The starting design was a helical minibinder of 82 residues, directed at a META domain-containing protein from Roseovarius.

Target: MKELAAIIAALLSLNTCQKDETVTAYGGMGSWQLSKVSNTQVQQNIVLQLGAHGDVSVITPCTVMTARQIAPYPWFQLDDVREYSRNCPPTSVDTRAVSTIRRATLVEVVGDVLILSTDNDFDLEFSRRN

Starting design: SEREEIDELIRELEELLAKYRFNPRMRDILRNIAPLLEQARRMLKGPDNPRDFRRLRKVLSRMVKQFEKLLEKEEEEEEDDD

The predicted pose of the binder on its target:
């Protein structure tokens, strides 16, 4: 009886668990403030939000991007990207940060530090908000 | 080799996990690292993928550095508490 109940419980756990394998499940959940671009401190108010089911938002003073993270950790790949801009200068840090986040392919989180990297090793470092 | 470098980084992180497994300040961080190490070991059992191995080595190397920074910060806080 106990062995059968344990087997049924294990099977139910497998059937009901859709494991989120994105960085959100491994310390990435929440809001992240951009702090460095290629090791240089920045002051712009650029926020990356990582949520359940791969939800991704990037919020800047002039641009909001929404997307869905589809790659398992440590990989990073956005799908369904939508951008909503209000007169961003084309060379602004906001525009470059959003563009770089769209091109990121690698993510890592240790504690309160999150780093996104592109294939050519361009890094964005974020600090956890809250 | 790159496989050997990745293996060494995994071992270093596993040693840190074992050493600090009961530290309450480190527990959530260590819990989040362990699944990545399991994935990294699975990748090492698979075929050569030089691009993915280079990127994995980059992640693991930076994790070691970030964890060492956290340990230095925790040691400073312990000194201030005394």
């Amino acid at each position: 009886m106990k062995e059968l109940a344990a087997i049924i419980a294990a099977l139910l756990s497998l059937n009901t668990c859709q494991k989120d394998e994105t960085v959100t499940a491994y310390g990435g959940m929440g809001s992240w403030q951009l702090s460095k671009v290629s090791n240089t401190q920045v002051q712009q108010n650029i926020v990356l939000q990582l949520g359940a089911h791969g939800d991704v938002s990037v919020i800047t003073p002039c641009t909001v991007m929404t997307a869905r993270q589809i790659a398992p950790y440590p990989w990073f790949q956005l799908d369904d990207v939508r951008e909503y801009s209000r007169n961003c200068p084309p060379t602004s840090v906001d525009t470059r940060a959003v563009s770089t986040i769209r091109r990121a392919t690698l993510v890592e989180v240790v504690g309160d530090v999150l780093i996104l990297s592109t294939d050519n090793d361009f890094d964005l470092e974020f600090s956890r908000r809250n | 080799s790159e496989r050997e470098e990745i293996d060494e980084l995994i071992r270093e992180l596993e040693e840190l996990l074992a050493k600090y497994r009961f530290n309450p300040r480190m527990r959530d961080i260590l819990r989040n690292i362990a699944p990545l190490l399991e994935q990294a070991r699975r990748m090492l059992k698979g075929p050569d993928n030089p691009r993915d191995f280079r990127r994995l080595r980059k992640v693991l190397s930076r994790m070691v550095k970030q964890f060492e920074k956290l340990l230095e910060k925790e040691e400073e806080e312990e000194e201030d508490d005394d």

The binder's second helix lay against the target's Tyr26, Tyr73, Pro74 and Trp75. Its third helix crossed the target's strands, meeting both hydrophobic side chains (Leu106, Val110, Ile115) and acidic ones (Glu108, Asp121, Asp123), and reached Asp119 in a loop.

All structures were computed, and each outcome reflects how a prediction model scored the interface, with nothing measured. Each trial altered the incumbent, the best design so far, and was compared with it. Below, changed residues are the binder's and their partners are the target's.

## Trial 1: L36F and M63I

Leu36, in the second helix, touched Tyr73 and Pro74, while Met63, in the third, touched Tyr73 and Val110. With L36F and M63I, predicted affinity decreased. Phe36 kept both partners, but Ile63 lost Tyr73, and the binder's Val59 lost Pro74. The shorter, branched isoleucine may have fitted less well.

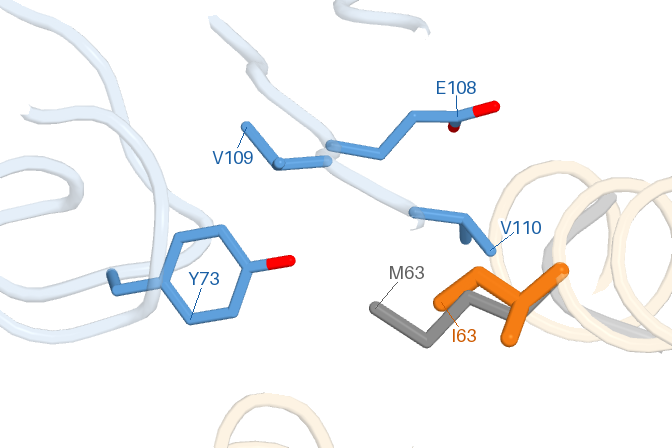
M63I near the target's Tyr73 and Val110, with the old side chain gray, the new one orange and target residues blue. In every panel, a dashed line is a polar contact in that particular model; a bond that most other predictions lack is treated as absent in the text.

## Trial 2: M43Y and Q66R

M43Y replaced a second-helix contact with Trp75, and Q66R a third-helix contact with Val110. The pair was predicted to weaken binding. Yet Tyr43 added a hydrogen bond to Trp75, and Arg66 gained a salt bridge to Glu108 and backbone hydrogen bonds to Val110 and Val113. These richer contacts did not explain the loss.

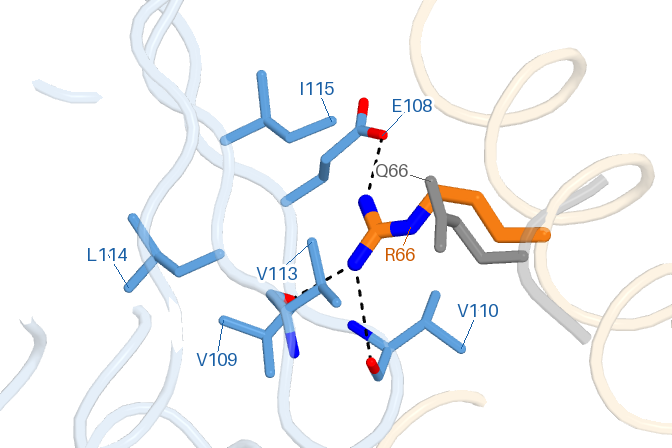
Q66R beside the target's Glu108, Val110, Val113 and Ile115.

## Trial 3: N32F and K58E

Asn32, in the second helix, rested on Tyr26, and Lys58, in the third, formed salt bridges with Asp121 and Asp123. N32F with K58E was predicted to impair binding severely. No reliable pose emerged. Placing glutamate beside two aspartates plausibly caused repulsion, although neither change was tested alone.

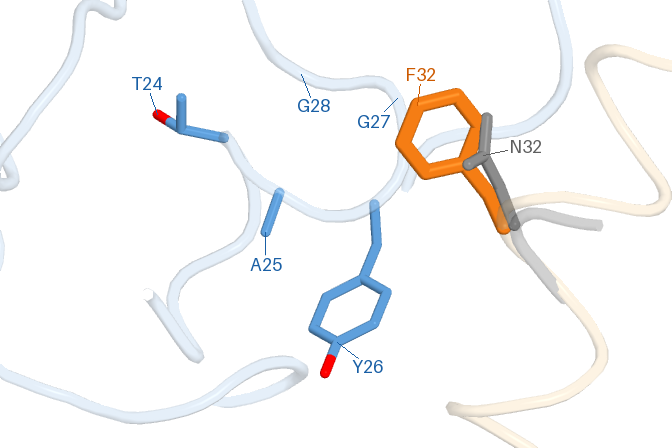
N32F near the target's Tyr26 and Gly27, with the variant laid onto the earlier design's pose.

## Trial 4: I29V and V59S

I29V shortened a second-helix side chain touching Gly111, and V59S put a hydroxyl where the third helix met Pro74 and Leu106. Predicted affinity fell sharply. Val29 only grazed Val110, and Ser59 traded its hydrophobic contacts for a hydrogen bond to Glu108, probably a poor exchange.

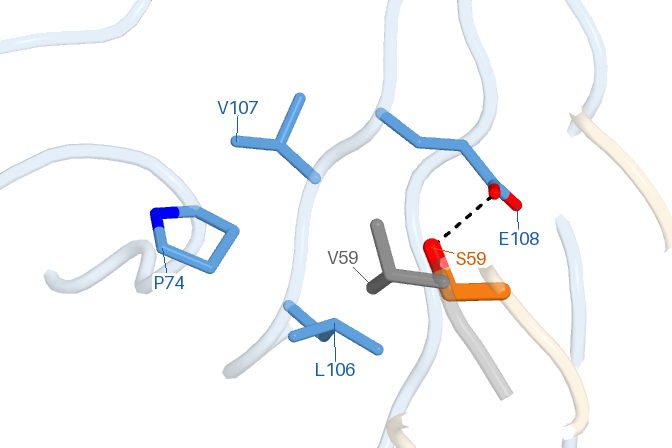
V59S among the target's Pro74, Leu106 and Glu108.

## Trial 5: R55S and V59H

Arg55, in the third helix, lay against Trp75 and Leu106 and hydrogen-bonded to Thr105, while Val59 touched Pro74 and Leu106. R55S with V59H was predicted to destabilize the complex greatly. The model could not place the binder with confidence. Serine lacks arginine's reach, and histidine may have been too bulky or polar for valine's site.

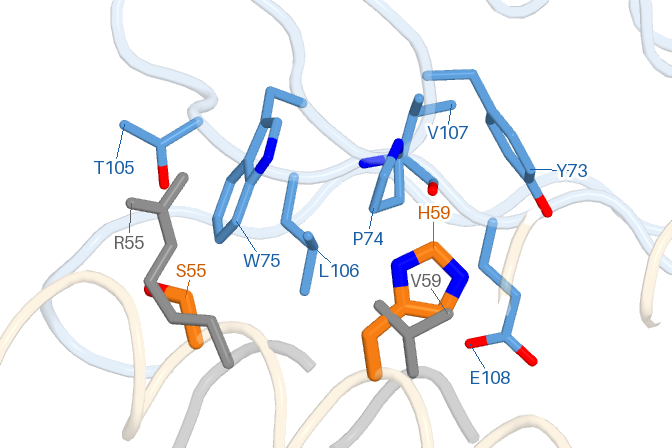
V59H and R55S near the target's Pro74, Trp75, Thr105 and Leu106.

## Trial 6: M63L

M63L alone changed the residue contacting Tyr73 and Val110. The variant was inferior by the score. Leu63 touched Glu108 and Val110 but not Tyr73. Since both side chains are hydrophobic, shape was the likelier cause.

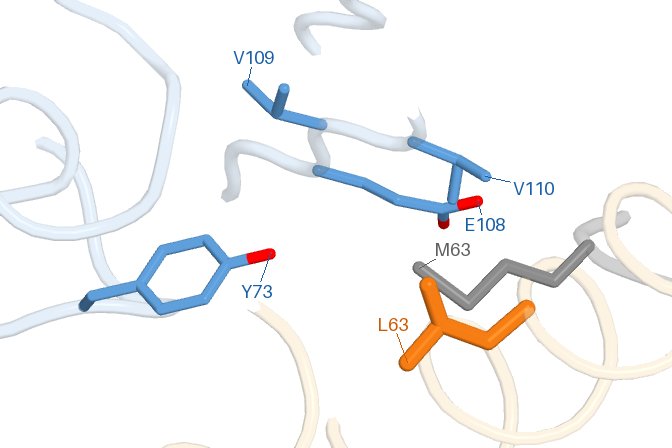
M63L near the target's Tyr73, Glu108 and Val110.

## Trial 7: R51K and M63Y

R51K altered the third-helix salt bridge to Asp119, and M63Y put a ring in place of the methionine touching Tyr73 and Val110. Together they were predicted to weaken binding drastically. The pose became uncertain. Lysine preserved the charge, which cast suspicion on the bulky tyrosine without establishing its role.

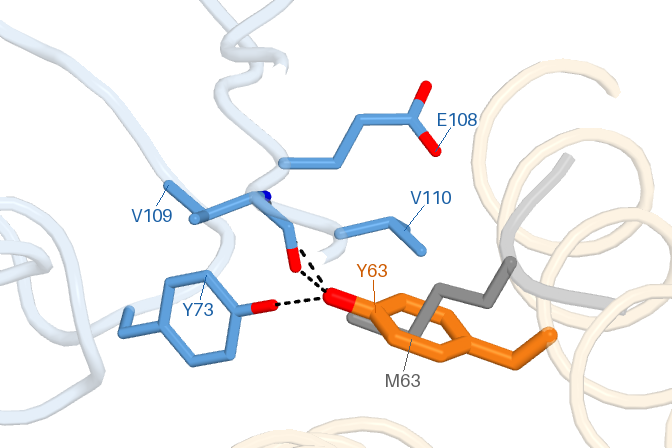
M63Y beside the target's Tyr73 and Val110.

## Trial 8: I29H and M63I

I29H, at the Gly111 contact, was combined with M63I, at the contact with Tyr73 and Val110. Predicted affinity decreased. His29 scarcely reached Gly111, and Ile63 again lost Tyr73. The binder's Arg55 left Trp75 for Ser117 and Asp121, and its Val59 lost Pro74, suggesting looser packing against that aromatic loop.

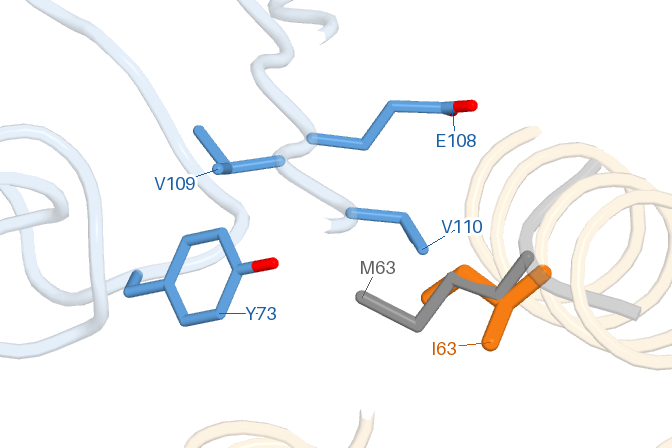
M63I with the target's Tyr73, Glu108 and Val110.

## Trial 9: K58Y and L70F

Lys58 paired with Asp121 and Asp123, whereas Leu70, farther along the third helix, only brushed Val110. K58Y with L70F was predicted to impair binding. Tyr58 touched Asp121 and hydrogen-bonded to Asp123, while Phe70 found no stable partner. The binder's Arg62 also lost its salt bridge to Glu108 and hydrogen bond to Ser117. Weaker charge pairing was a plausible cause.

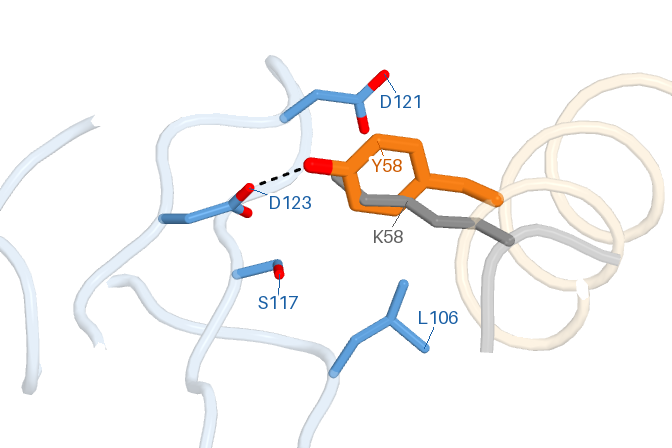
K58Y facing the target's Asp121 and Asp123.

## Trial 10: N32Y and Q39R

In the second helix, Asn32 touched Tyr26, and Gln39 hydrogen-bonded to the Tyr73 backbone. With N32Y and Q39R, predicted affinity increased, and the variant became the incumbent. Tyr32 covered Tyr26 and Gly27. Arg39 kept the backbone bond and added a salt bridge to Glu21 and a hydrogen bond to Tyr26. Either larger side chain might have helped by extending the interface.

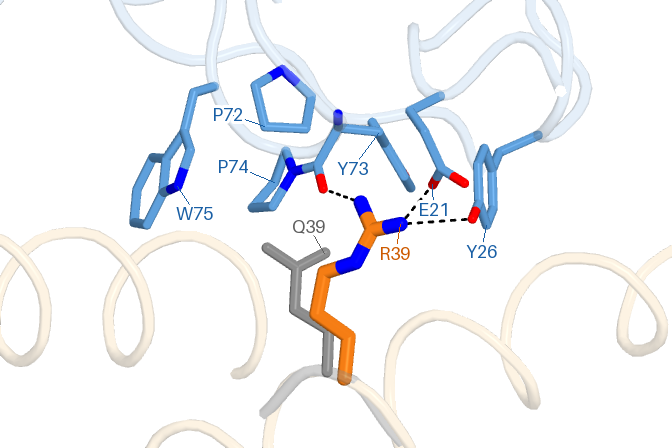
Q39R among the target's Glu21, Tyr26 and Tyr73.

## Trial 11: L36F and Q66L

L36F enlarged the residue against Tyr73 and Pro74, and Q66L made the one against Val110 nonpolar. This pair was predicted to strengthen binding, and both changes were kept. Phe36 now also reached Tyr26, and Leu66 touched Val110 and Val113. Glu108 gained a contact with the binder's Val59 and a hydrogen bond to its Met63 backbone. Better hydrophobic packing probably helped, though the two contributions could not be separated.

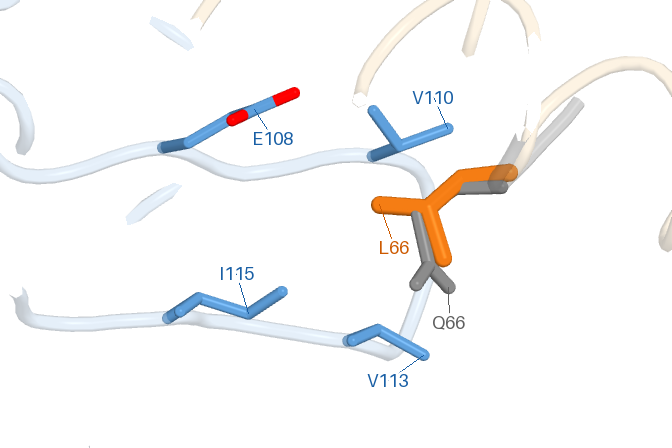
Q66L near the target's Val110 and Val113.

## Trial 12: M63I

Met63 now lay against Glu108 and Val110, with its backbone bonded to Glu108. M63I alone was predicted to destabilize the complex. Ile63 retained both partners but lost the hydrogen bond, perhaps because branching close to the backbone disturbed the fit. This suggested that isoleucine had also contributed to the losses in trials 1 and 8.

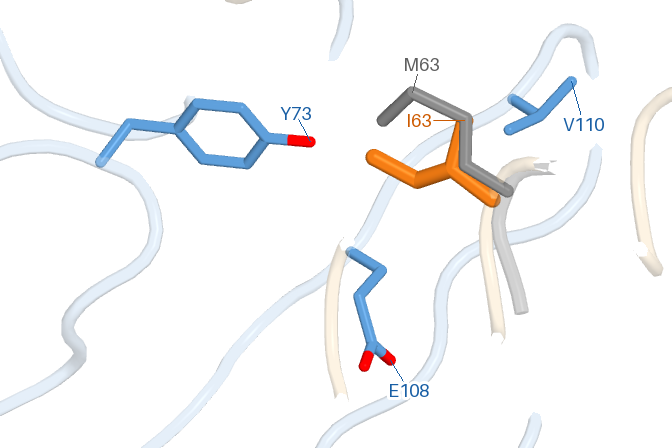
M63I beside the target's Glu108 and Val110.

## Trial 13: P35G

P35G removed a second-helix proline that rested on Tyr26. The variant was superior by the score and became the incumbent. Gly35 hardly touched Tyr26, while the binder's Arg55 gained a salt bridge to Asp119. The local contacts did not explain the gain, but removing the rigid ring may have let the helix settle differently.

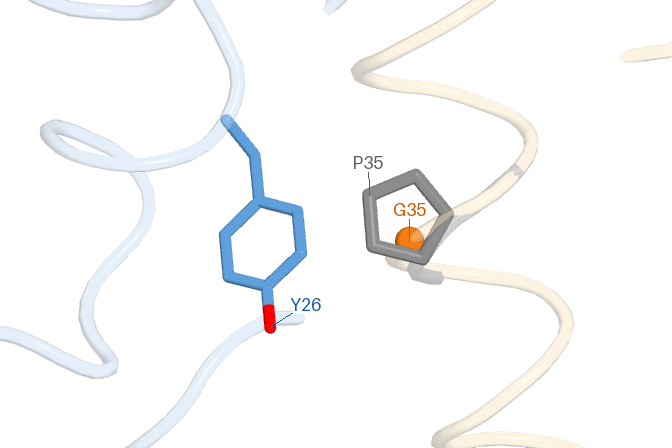
P35G next to the target's Tyr26.

## Trial 14: V59A

V59A trimmed the side chain contacting Pro74, Leu106 and Glu108. Predicted affinity went down. Ala59 kept all three neighbors, but the binder's Phe36 lost Tyr26 and its Met63 lost Glu108. Valine's extra bulk apparently helped seat the surrounding interface.

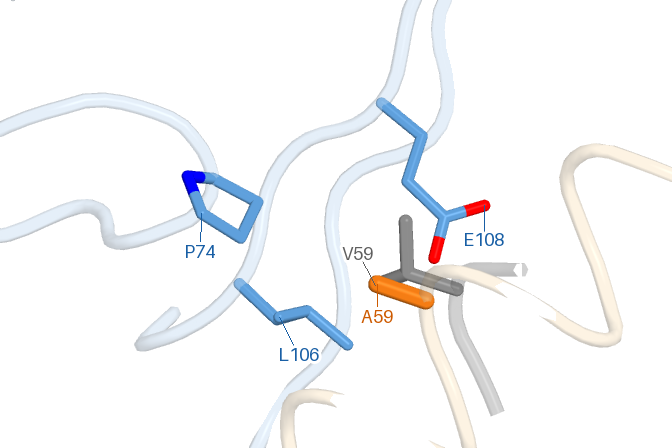
V59A among the target's Pro74, Leu106 and Glu108.

## Trial 15: M43F and R55Y

Met43 touched Trp75, and Arg55 engaged Trp75, Thr105, Leu106 and Asp119. M43F with R55Y was predicted to impair binding greatly. Phe43 stayed on Trp75. Tyr55 kept Leu106 but lost Trp75 and Thr105, and offered Asp119 a hydrogen bond in place of a salt bridge. Arginine's combination of length and charge was probably hard to replace.

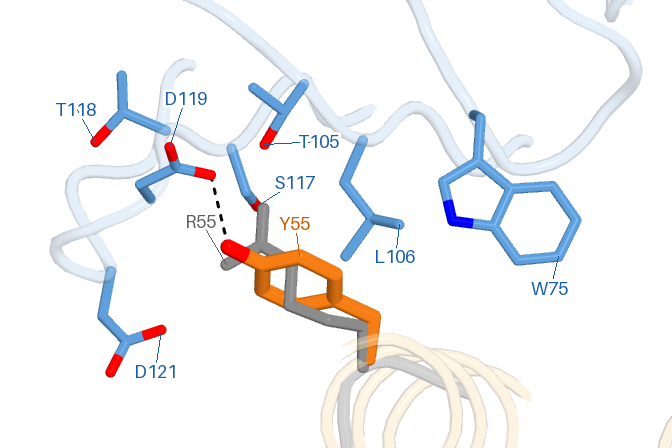
R55Y near the target's Trp75, Thr105, Leu106 and Asp119.

## Trial 16: L56M and R62A

In the third helix, Leu56 just reached Trp75, while Arg62 formed salt bridges with Glu108 and Asp123, hydrogen-bonded to Ser117 and lay on Ile115. L56M with R62A brought a large decrease in predicted affinity. No dependable pose remained. Losing the arginine's network was the likelier cause, though it was not isolated.

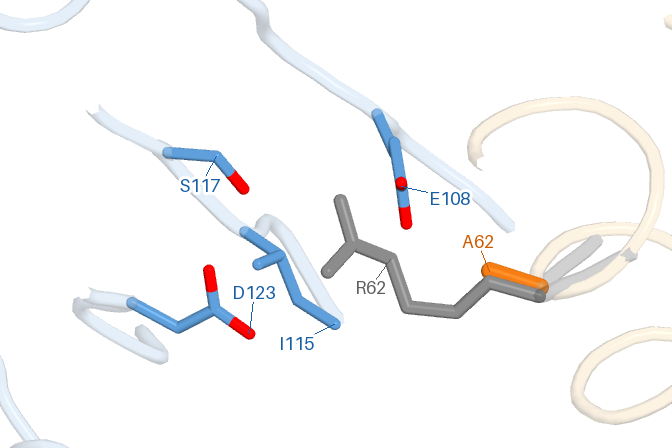
R62A facing the target's Glu108, Ile115, Ser117 and Asp123.

## Trial 17: M63F

M63F introduced a ring where methionine met Glu108 and Val110. The variant was far inferior by the score. Phe63 touched Tyr73 and Val110 but lost Glu108, including the backbone hydrogen bond. As with tyrosine earlier, a rigid ring seemed ill suited to this space.

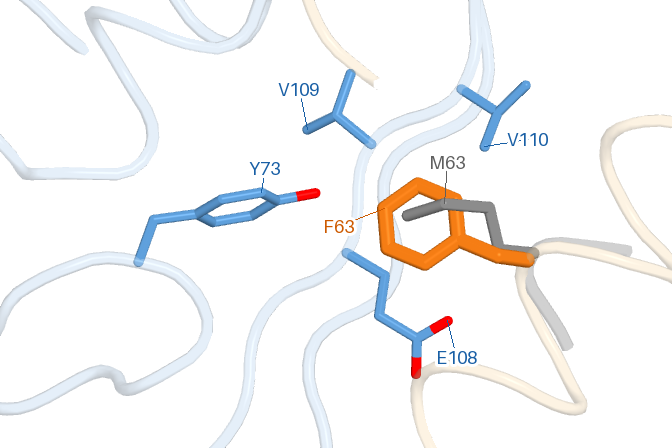
M63F near the target's Tyr73, Glu108 and Val110.

## Trial 18: Y32F and M63L

Tyr32 covered Ala25, Tyr26 and Gly27, and Met63 contacted Glu108 and Val110. Y32F with M63L was predicted to weaken binding. Phe32 preserved its contacts, whereas Leu63 kept only the backbone bond to Glu108. Together with trial 6, this pointed toward the leucine.

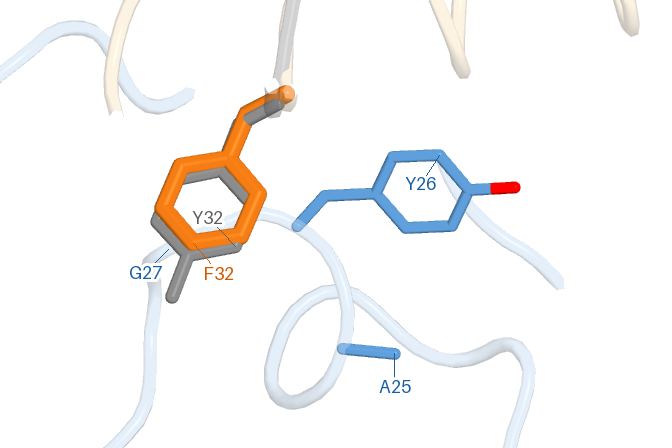
Y32F over the target's Ala25, Tyr26 and Gly27.

## Trial 19: Y32N

Y32N restored asparagine in place of the ring covering Ala25, Tyr26 and Gly27. Predicted affinity was essentially unchanged, and the incumbent stayed. Asn32 touched only Tyr26, and the binder's Phe36 lost Tyr26 and its Arg39 lost Glu21. New contacts from the binder's Glu14 and Leu17 to the target's Ile8, and from Leu17 to the target's Leu11, may have compensated. Tyrosine thus appeared dispensable in this background.

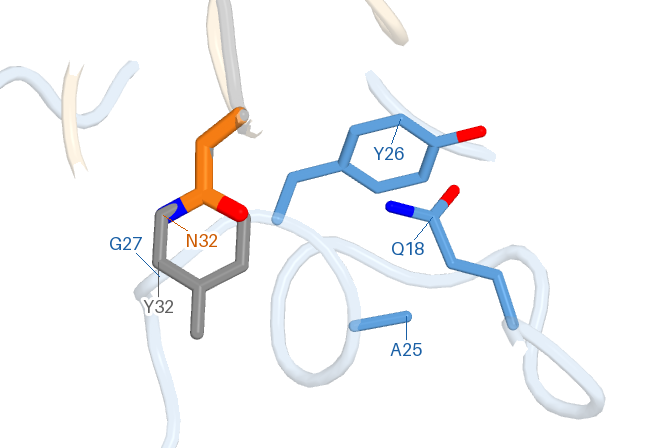
Y32N near the target's Ala25, Tyr26 and Gly27, with the old binder laid onto the new pose.

## The resulting design

The best design came from trial 13 and carried N32Y, P35G, L36F, Q39R and Q66L. It was far superior to the start by the score, and its interface was predicted with confidence.

Final design: SEREEIDELIRELEELLAKYRFNPRMRDILRYIAGFLERARRMLKGPDNPRDFRRLRKVLSRMVKLFEKLLEKEEEEEEDDD

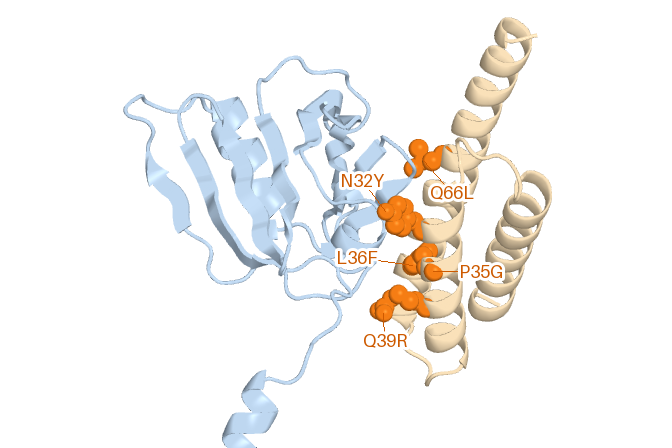
The whole final complex, with the target pale blue, the binder pale orange and side chains differing from the start as orange spheres.

## What the target wants

The predictions favored positive charge along the binder's third helix, with Arg51, Arg55, Lys58 and Arg62 facing the target's Asp119, Asp121, Asp123 and Glu108. Every variant altering one of these fared worse, though each carried a second change. Beside them, the predictions favored compact hydrophobic valine at binder position 59 and flexible, unbranched methionine at 63. Leucine at 66, against the target's Val110, arrived in a successful pair.

On the second helix, they favored Phe36 against the target's Tyr26, Tyr73 and Pro74, and Arg39 near its Glu21, each also introduced in a pair. Glycine outperformed proline at 35, while position 32 accepted tyrosine or asparagine. The binder's Ile29 and Met43 remained on the target's Gly111 and Trp75.

The predictions argued against removing or reversing the third helix's positive charges, making position 59 smaller or polar, and placing branched or, especially, aromatic side chains at 63.